# A minibinder against an SRPBCC family protein

The binder covered an edge strand of the target's β-sheet and the largely hydrophobic surface beside it, between sheet and helices. The target was an SRPBCC family protein from Actinomycetota, possibly a single domain of it. All structures and effects described here were computed, and none was confirmed by experiment.

Target sequence: MRNVRVERTLAVDRSSVWAVLADYPNIADWNHGLKKSYAIGDATEGVGAQRQTELVPAGAMRETVVEWVPEEKMVIAIDEIEKMPVKQARMTFTLSGDETTVVAMTYEYEPKGGASRFHSGADTRPADEQGFQRFHRLSGASRPGQSNRLTKTAARP

Starting binder, 63 residues: MKKLQEFYDGDDKVVIYGDGDEGVAELHVNDKVVMKIYLDKDDDVSYFIMYLLIMQFYRLPPQ

Computed backbone of the complex, before any changes:
Amino acid sequence: MRNVRVERTLAVDRSSVWAVLADYPNIADWNHGLKKSYAIGDATEGVGAQRQTELVPAGAMRETVVEWVPEEKMVIAIDEIEKMPVKQARMTFTLSGDETTVVAMTYEYEPKGGASRFHSGADTRPADEQGFQRFHRLSGASRPGQSNRLTKTAARP
Amino acid sequence: MKKLQEFYDGDDKVVIYGDGDEGVAELHVNDKVVMKIYLDKDDDVSYFIMYLLIMQFYRLPPQ
Repeated sequence: MRNVRVERTLAVDRSSVWAVLADYPNIADWNHGLKKSYAIGDATEGVGAQRQTELVPAGAMRETVVEWVPEEKMVIAIDEIEKMPVKQARMTFTLSGDETTVVAMTYEYEPKGGASRFHSGADTRPADEQGFQRFHRLSGASRPGQSNRLTKTAARP
Repeated sequence: MKKLQEFYDGDDKVVIYGDGDEGVAELHVNDKVVMKIYLDKDDDVSYFIMYLLIMQFYRLPPQ
């Protein structure tokens, strides 16, 4: 099981951060990496709530809550993954603090077969530039006059 | 760890540091680090997941 971990400190109280995460089916309303999200079934919060998400520009995931501790922790099992190099995943949100919130996010995942092969260092990373361009286009909508074109530059020694 | 790559878009950038095994990335917005991303391995799949998390969560909370 591989992982990527993120930690952010937000100048927002913990209850308010939780309220954003807890609006479970509507993640695409604020998450601009997703073009669509909607509930699967009747449950919209708590353990067993399911949502379908569709990624910009392509890809899809089914996301099921498996742990729900208000204002503290949410664990989401991710499956039925389409057009991504991942077989299955689990996202864990952990909140701490009070008037200032530390959000810890752990994305645990199983890569698809062949993704861990260690042959040549050929340029077979087609998503890196496209991924960052999608990020910029979404954030650049609030920044008039900015270029929407991503420029990828290797760090100079 | 050593700086491996930078990706720029206007004033924003992602800087990736690695040691050939693990990685750490920083999202810089307006010259401030707003997100730190820890990669258990610095490879293509982890970079994909990193970008996914950036795209999904850089605007938490919503503006």

The binder's fourth strand paired with target N3 to R8, while its helix and C-terminal loop lay against the hydrophobic surface. Each variant changed the binder and was compared with the reference, the best design up to that point.

## The C-terminal loop and the start of the helix

Applied to the starting design, D12G/R59E was predicted to strongly disfavor binding. Binder D12, in the second strand, had only grazed target S139, and glycine kept no steady contact. In the loop, R59 had rested on target H32, whereas glutamate also reached target W30 and L138. Binder V34 and M35 lost their contacts with target R8. The charge reversal could not be separated from the added flexibility of glycine.

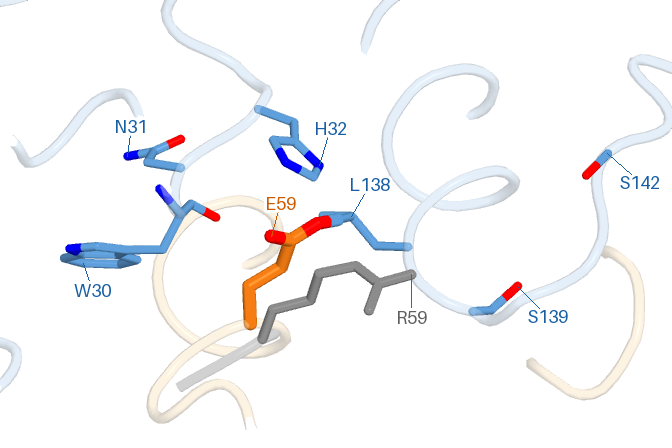
R59E near target W30, H32 and L138, with the old side chain gray, the new one orange and target residues blue. In every panel, a dashed line is a polar contact in that particular model; the text follows the consensus of the predictions, so the two can differ.

The binder bearing Y58F/R59K was predicted to stick far worse than the reference. Binder Y58 had lain against target F135 and S139 and hydrogen-bonded to R8 and S139. Phenylalanine only brushed target R8, while lysine kept the contact with target H32. The pose moved, and binder V34 and L60 also lost backbone bonds to target R8, which may have contributed.

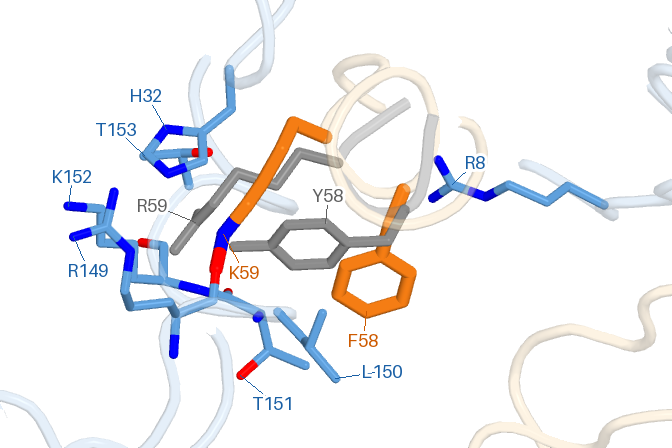
Y58F/R59K with target R8, H32 and R149 to T153.

Computed binding for D44E was far weaker than that of the reference. At the start of the helix, aspartate had sat near the like charge of target D128, and the longer glutamate met target F118 instead. Binder Y51 and M55 lost target F132 and F135, and V34 lost its bond to target R8. The local contacts did not explain so large an effect.

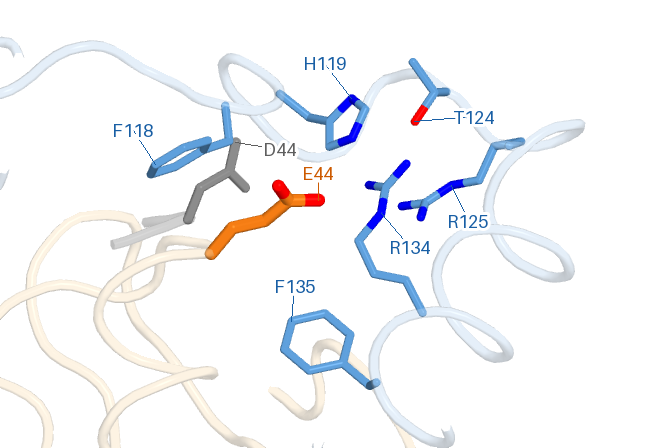
D44E with target F118, H119, T124 and R125.

## The binder's sheet and the paired strand

Computed for D12W/Y38Q: much weaker binding. Binder Y38 had paired its backbone with target R5 and lain against that residue, while D12 was peripheral. The variant could not be placed confidently on the target, so there were no new contacts to interpret and neither change could be singled out.

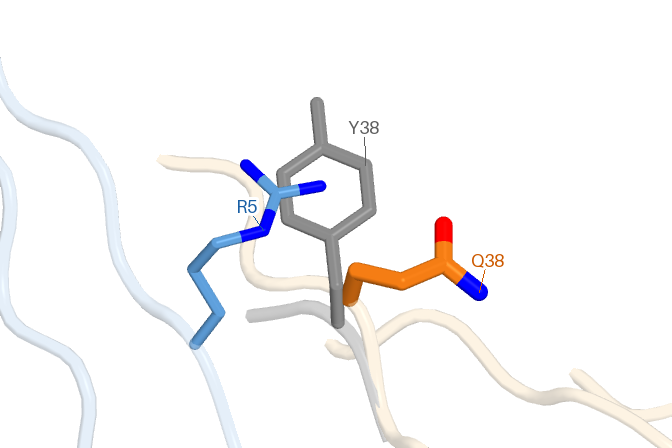
Y38Q beside target R5, with the variant laid onto the earlier design's pose.

The L39F/Q56K variant was predicted to bind far less strongly. Binder L39 had packed against target V4. In the helix, Q56 had touched target N31 and L34, with a backbone hydrogen bond to N31. Again no reliable pose emerged. A bulky ring might have crowded the paired strands, or lysine might have brought a charge into an enclosed site, but both remained guesses.

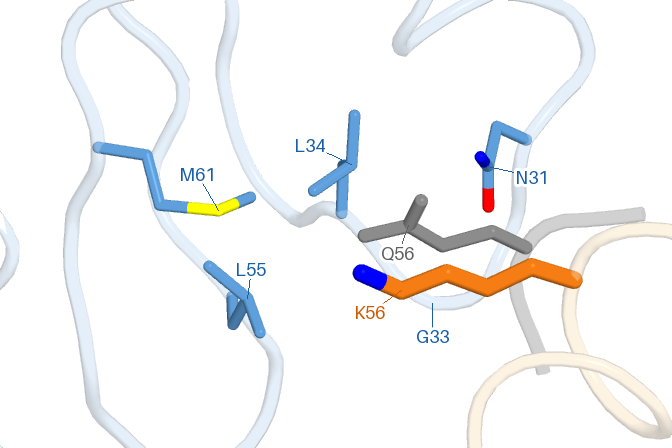
Q56K with target N31, G33, L34, L55 and M61.

G20K was a predicted improvement and became the reference. Neither residue at this loop position touched the target steadily. In the altered pose, binder Q5 reached target F132, Y38 reached target E7, and D40 gained a hydrogen bond to target N3 while losing its salt bridge to R2. The benefit was presumably indirect, perhaps because replacing glycine restrained the loop.

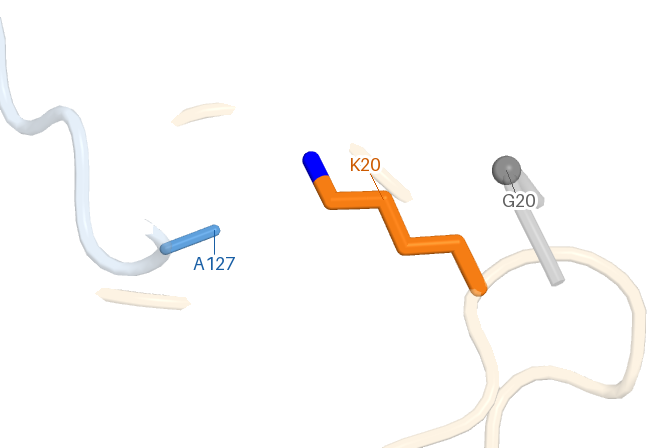
G20K near target A127, with the old binder laid onto the new pose.

## The helix and its surroundings

Applied to the G20K reference, M55R was predicted to be binding-neutral. Methionine had leaned on target F135. Arginine kept that contact, added target G33 and hydrogen-bonded to the backbone of target V56. Its long aliphatic stem probably stood in for methionine, but the extra bond brought no evident gain.

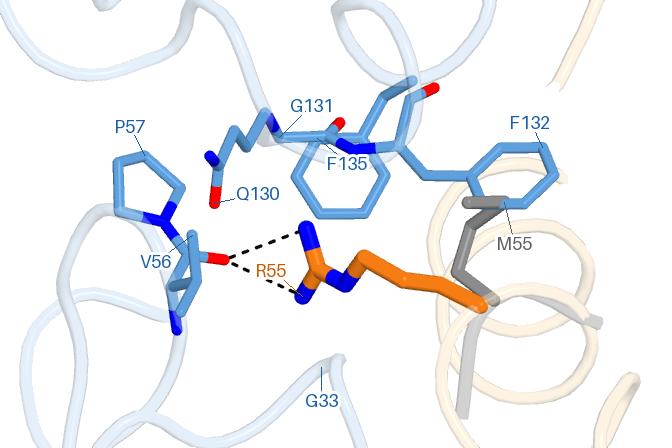
M55R with target G33, V56, F132 and F135.

The binder bearing F7L/D9K was expected to stick worse than the reference. In the first strand, F7 had packed against target F132, which the smaller leucine no longer held. D9 had touched target L150, whereas lysine only skimmed target L138, and the pose shifted. Lost aromatic packing was a plausible cause, although the charge reversal could equally have mattered.

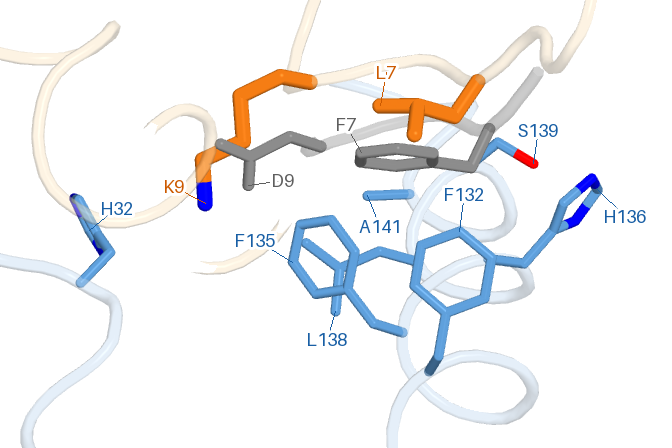
F7L/D9K with target F132, F135, H136 and L138.

Computed binding for R59K alone was about equal to that of the reference. Lysine kept the positive charge but, in a shifted pose, left target H32 and made only a glancing contact with target R8. The H32 contact therefore appeared dispensable in this background.

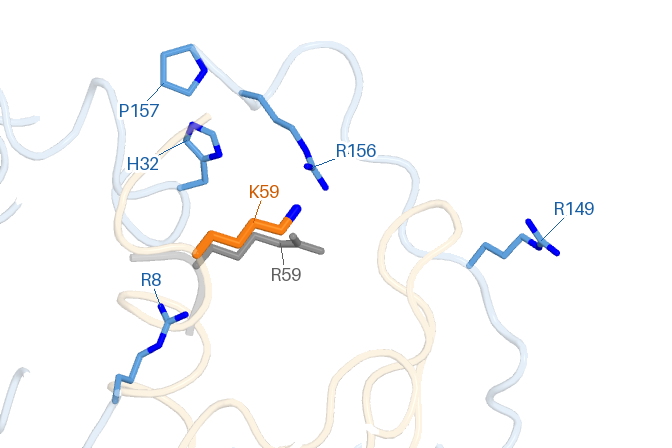
R59K with target R8, H32 and R149.

Computed for D40E/Y47W: essentially unaltered binding. Just past the paired strand, glutamate still touched target R2 and bonded to the backbone of target N3, but gave up aspartate's other bonds to N3. In the helix, Y47 had no steady partner, and tryptophan scarcely reached target D128. The pose moved, and new contacts, including a bond from binder D43 to target Y109, may have offset the losses.

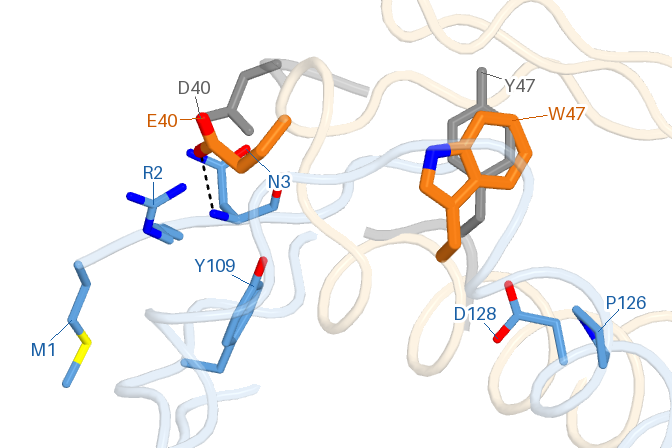
D40E/Y47W with target R2, N3, Y109 and D128.

The M55Y/L60F variant was predicted to bind about as strongly as the reference. Tyrosine kept target F135, added G33 and S139, and hydrogen-bonded to F135 and S139. Binder L60 had occupied a pocket formed by target V20, L21 and W30, where phenylalanine also reached L10 and V17. Meanwhile, binder Q56 lost its backbone bond to target N31, and R59 left target H32. The added contacts gave no net benefit.

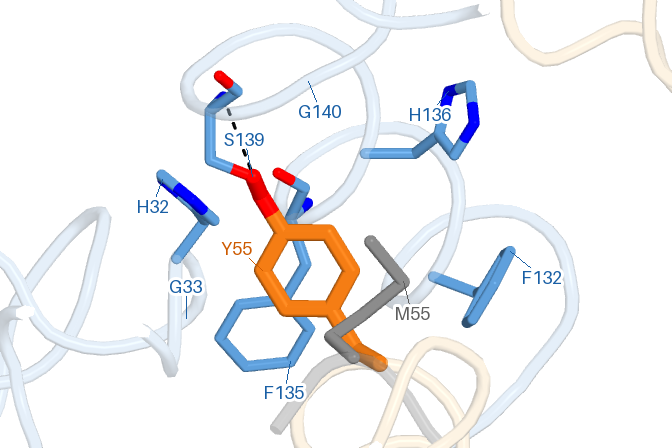
M55Y with target G33, F135 and S139.

M55Y alone was, by prediction, a wash. In a shifted pose, the ring lay against target F132 as well as F135. Binder Q56 gained a hydrogen bond to target N31, and R59 again left target H32. Methionine, arginine and tyrosine had all touched target F135, suggesting that any long side chain able to reach it might suffice.

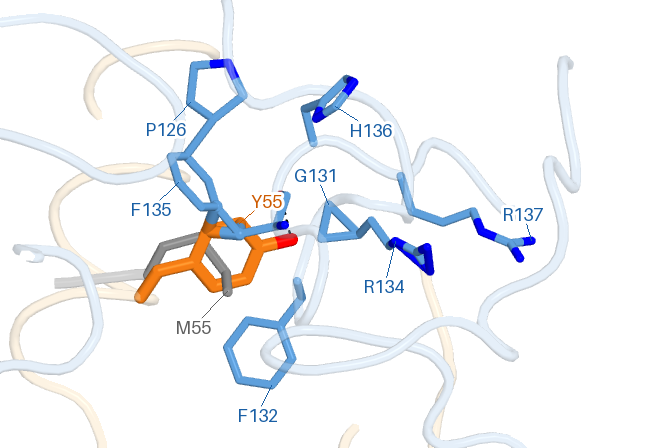
M55Y with target F132, F135 and H136.

Applied to the reference, Q5A/D44E was also predicted to be binding-neutral. In the first strand, alanine preserved glutamine's contact with target F132. D44 now rested on target T124 and R125, whereas glutamate only brushed target F118, T124 and P126. The earlier penalty for D44E did not recur, so it apparently depended on the background or the accompanying change.

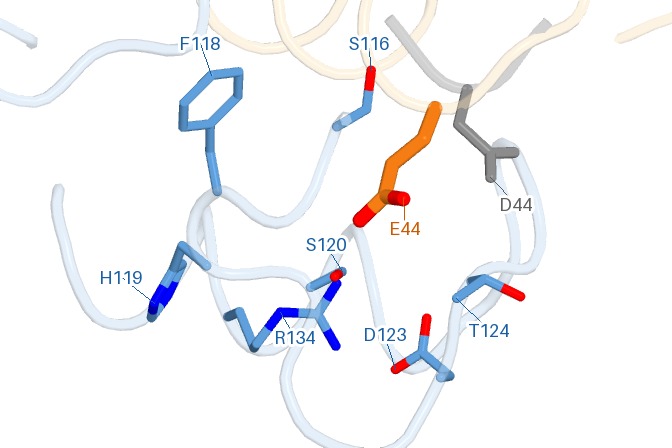
D44E with target F118, H119 and T124.

## The hydrophobic pocket and the sheet face

The binder bearing G18D/L60F was predicted to stick better than the reference and replaced it. Position 18, in the second strand, had no steady target contact before or after. Phenylalanine kept leucine's backbone bond to target R8 and again extended its packing to target L10 and V17. The pose adjusted, bringing binder L52 back against target L55. Fuller occupation of the pocket may have helped, but L60F had shown no gain alongside M55Y, so neither change could be credited alone.

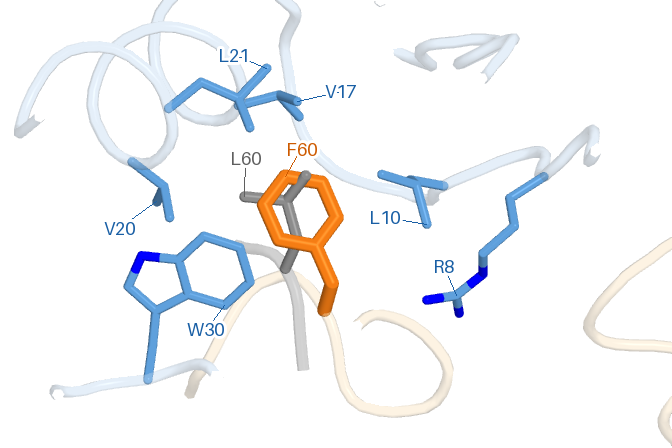
L60F with target R8, L10, V17, V20, L21 and W30.

Computed binding for I49V/Y58F roughly matched that of the new reference. In the helix, the shorter valine still covered target V4, Y107 and Y109. F58 moved from target F135 to H136 and lost the backbone bond to target R8. Y58F and R59K had now each been tolerated in later backgrounds, so neither clearly accounted for their joint penalty in the starting design.

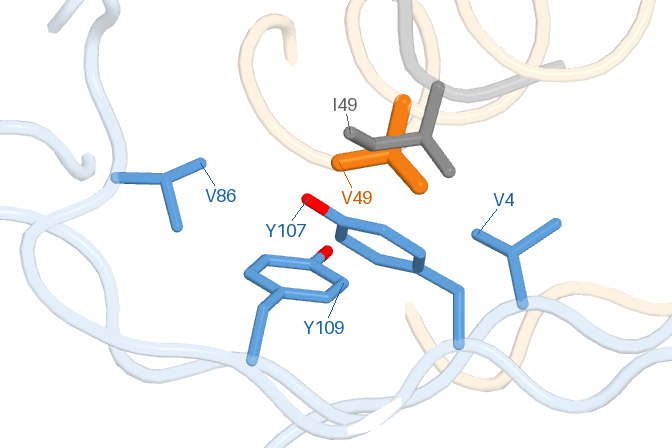
I49V with target V4, V86, Y107 and Y109.

Computed for Y38Q/F60W: about the same binding. Glutamine kept the backbone pairing with target R5 but lost the ring's packing, suggesting that the backbone mattered more here. Tryptophan touched the same pocket residues as phenylalanine and lost the backbone bond to target R8. The larger ring thus fitted without apparent advantage.

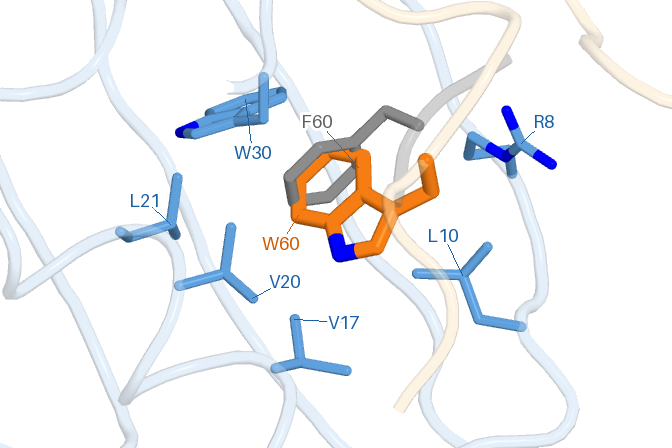
F60W with target R8, L10, V17, V20, L21 and W30.

## What the predictions favored

The best design carried G18D/G20K/L60F. It was predicted to bind far better than the start, with a confidently modelled interface.

Final binder: MKKLQEFYDGDDKVVIYDDKDEGVAELHVNDKVVMKIYLDKDDDVSYFIMYLLIMQFYRFPPQ

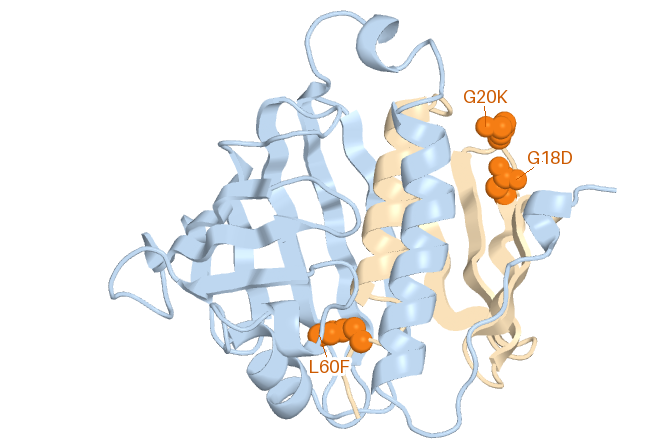
The whole final complex, with the target pale blue, the binder pale orange and side chains that differ from the start as orange spheres.

The predictions favored a binder strand at positions 34 to 40 running along target R2 to R8, with backbone pairing from K36, Y38 and D40 and a salt bridge from nearby D43 to target R2. Beside it, hydrophobic binder residues L39, I49 and L53 covered target V4, the last two also meeting target Y107. Binder F57, never varied, lay against target W30, M91, F93 and M105. Position 60 suited a large hydrophobic side chain, with phenylalanine in the best design and tryptophan tolerated. Binder F7, Y51, I54, M55 and Y58 covered target F132 and F135, and position 55 accepted several long side chains.

The pairs to avoid were F7L/D9K, L39F/Q56K, D12G/R59E and D12W/Y38Q, while D44E and Y58F/R59K were costly in the starting design. Additional contacts did not reliably improve predicted binding. Both gains involved replacing a glycine with no steady target contact, so the predictions also favored attention to the binder's own fold.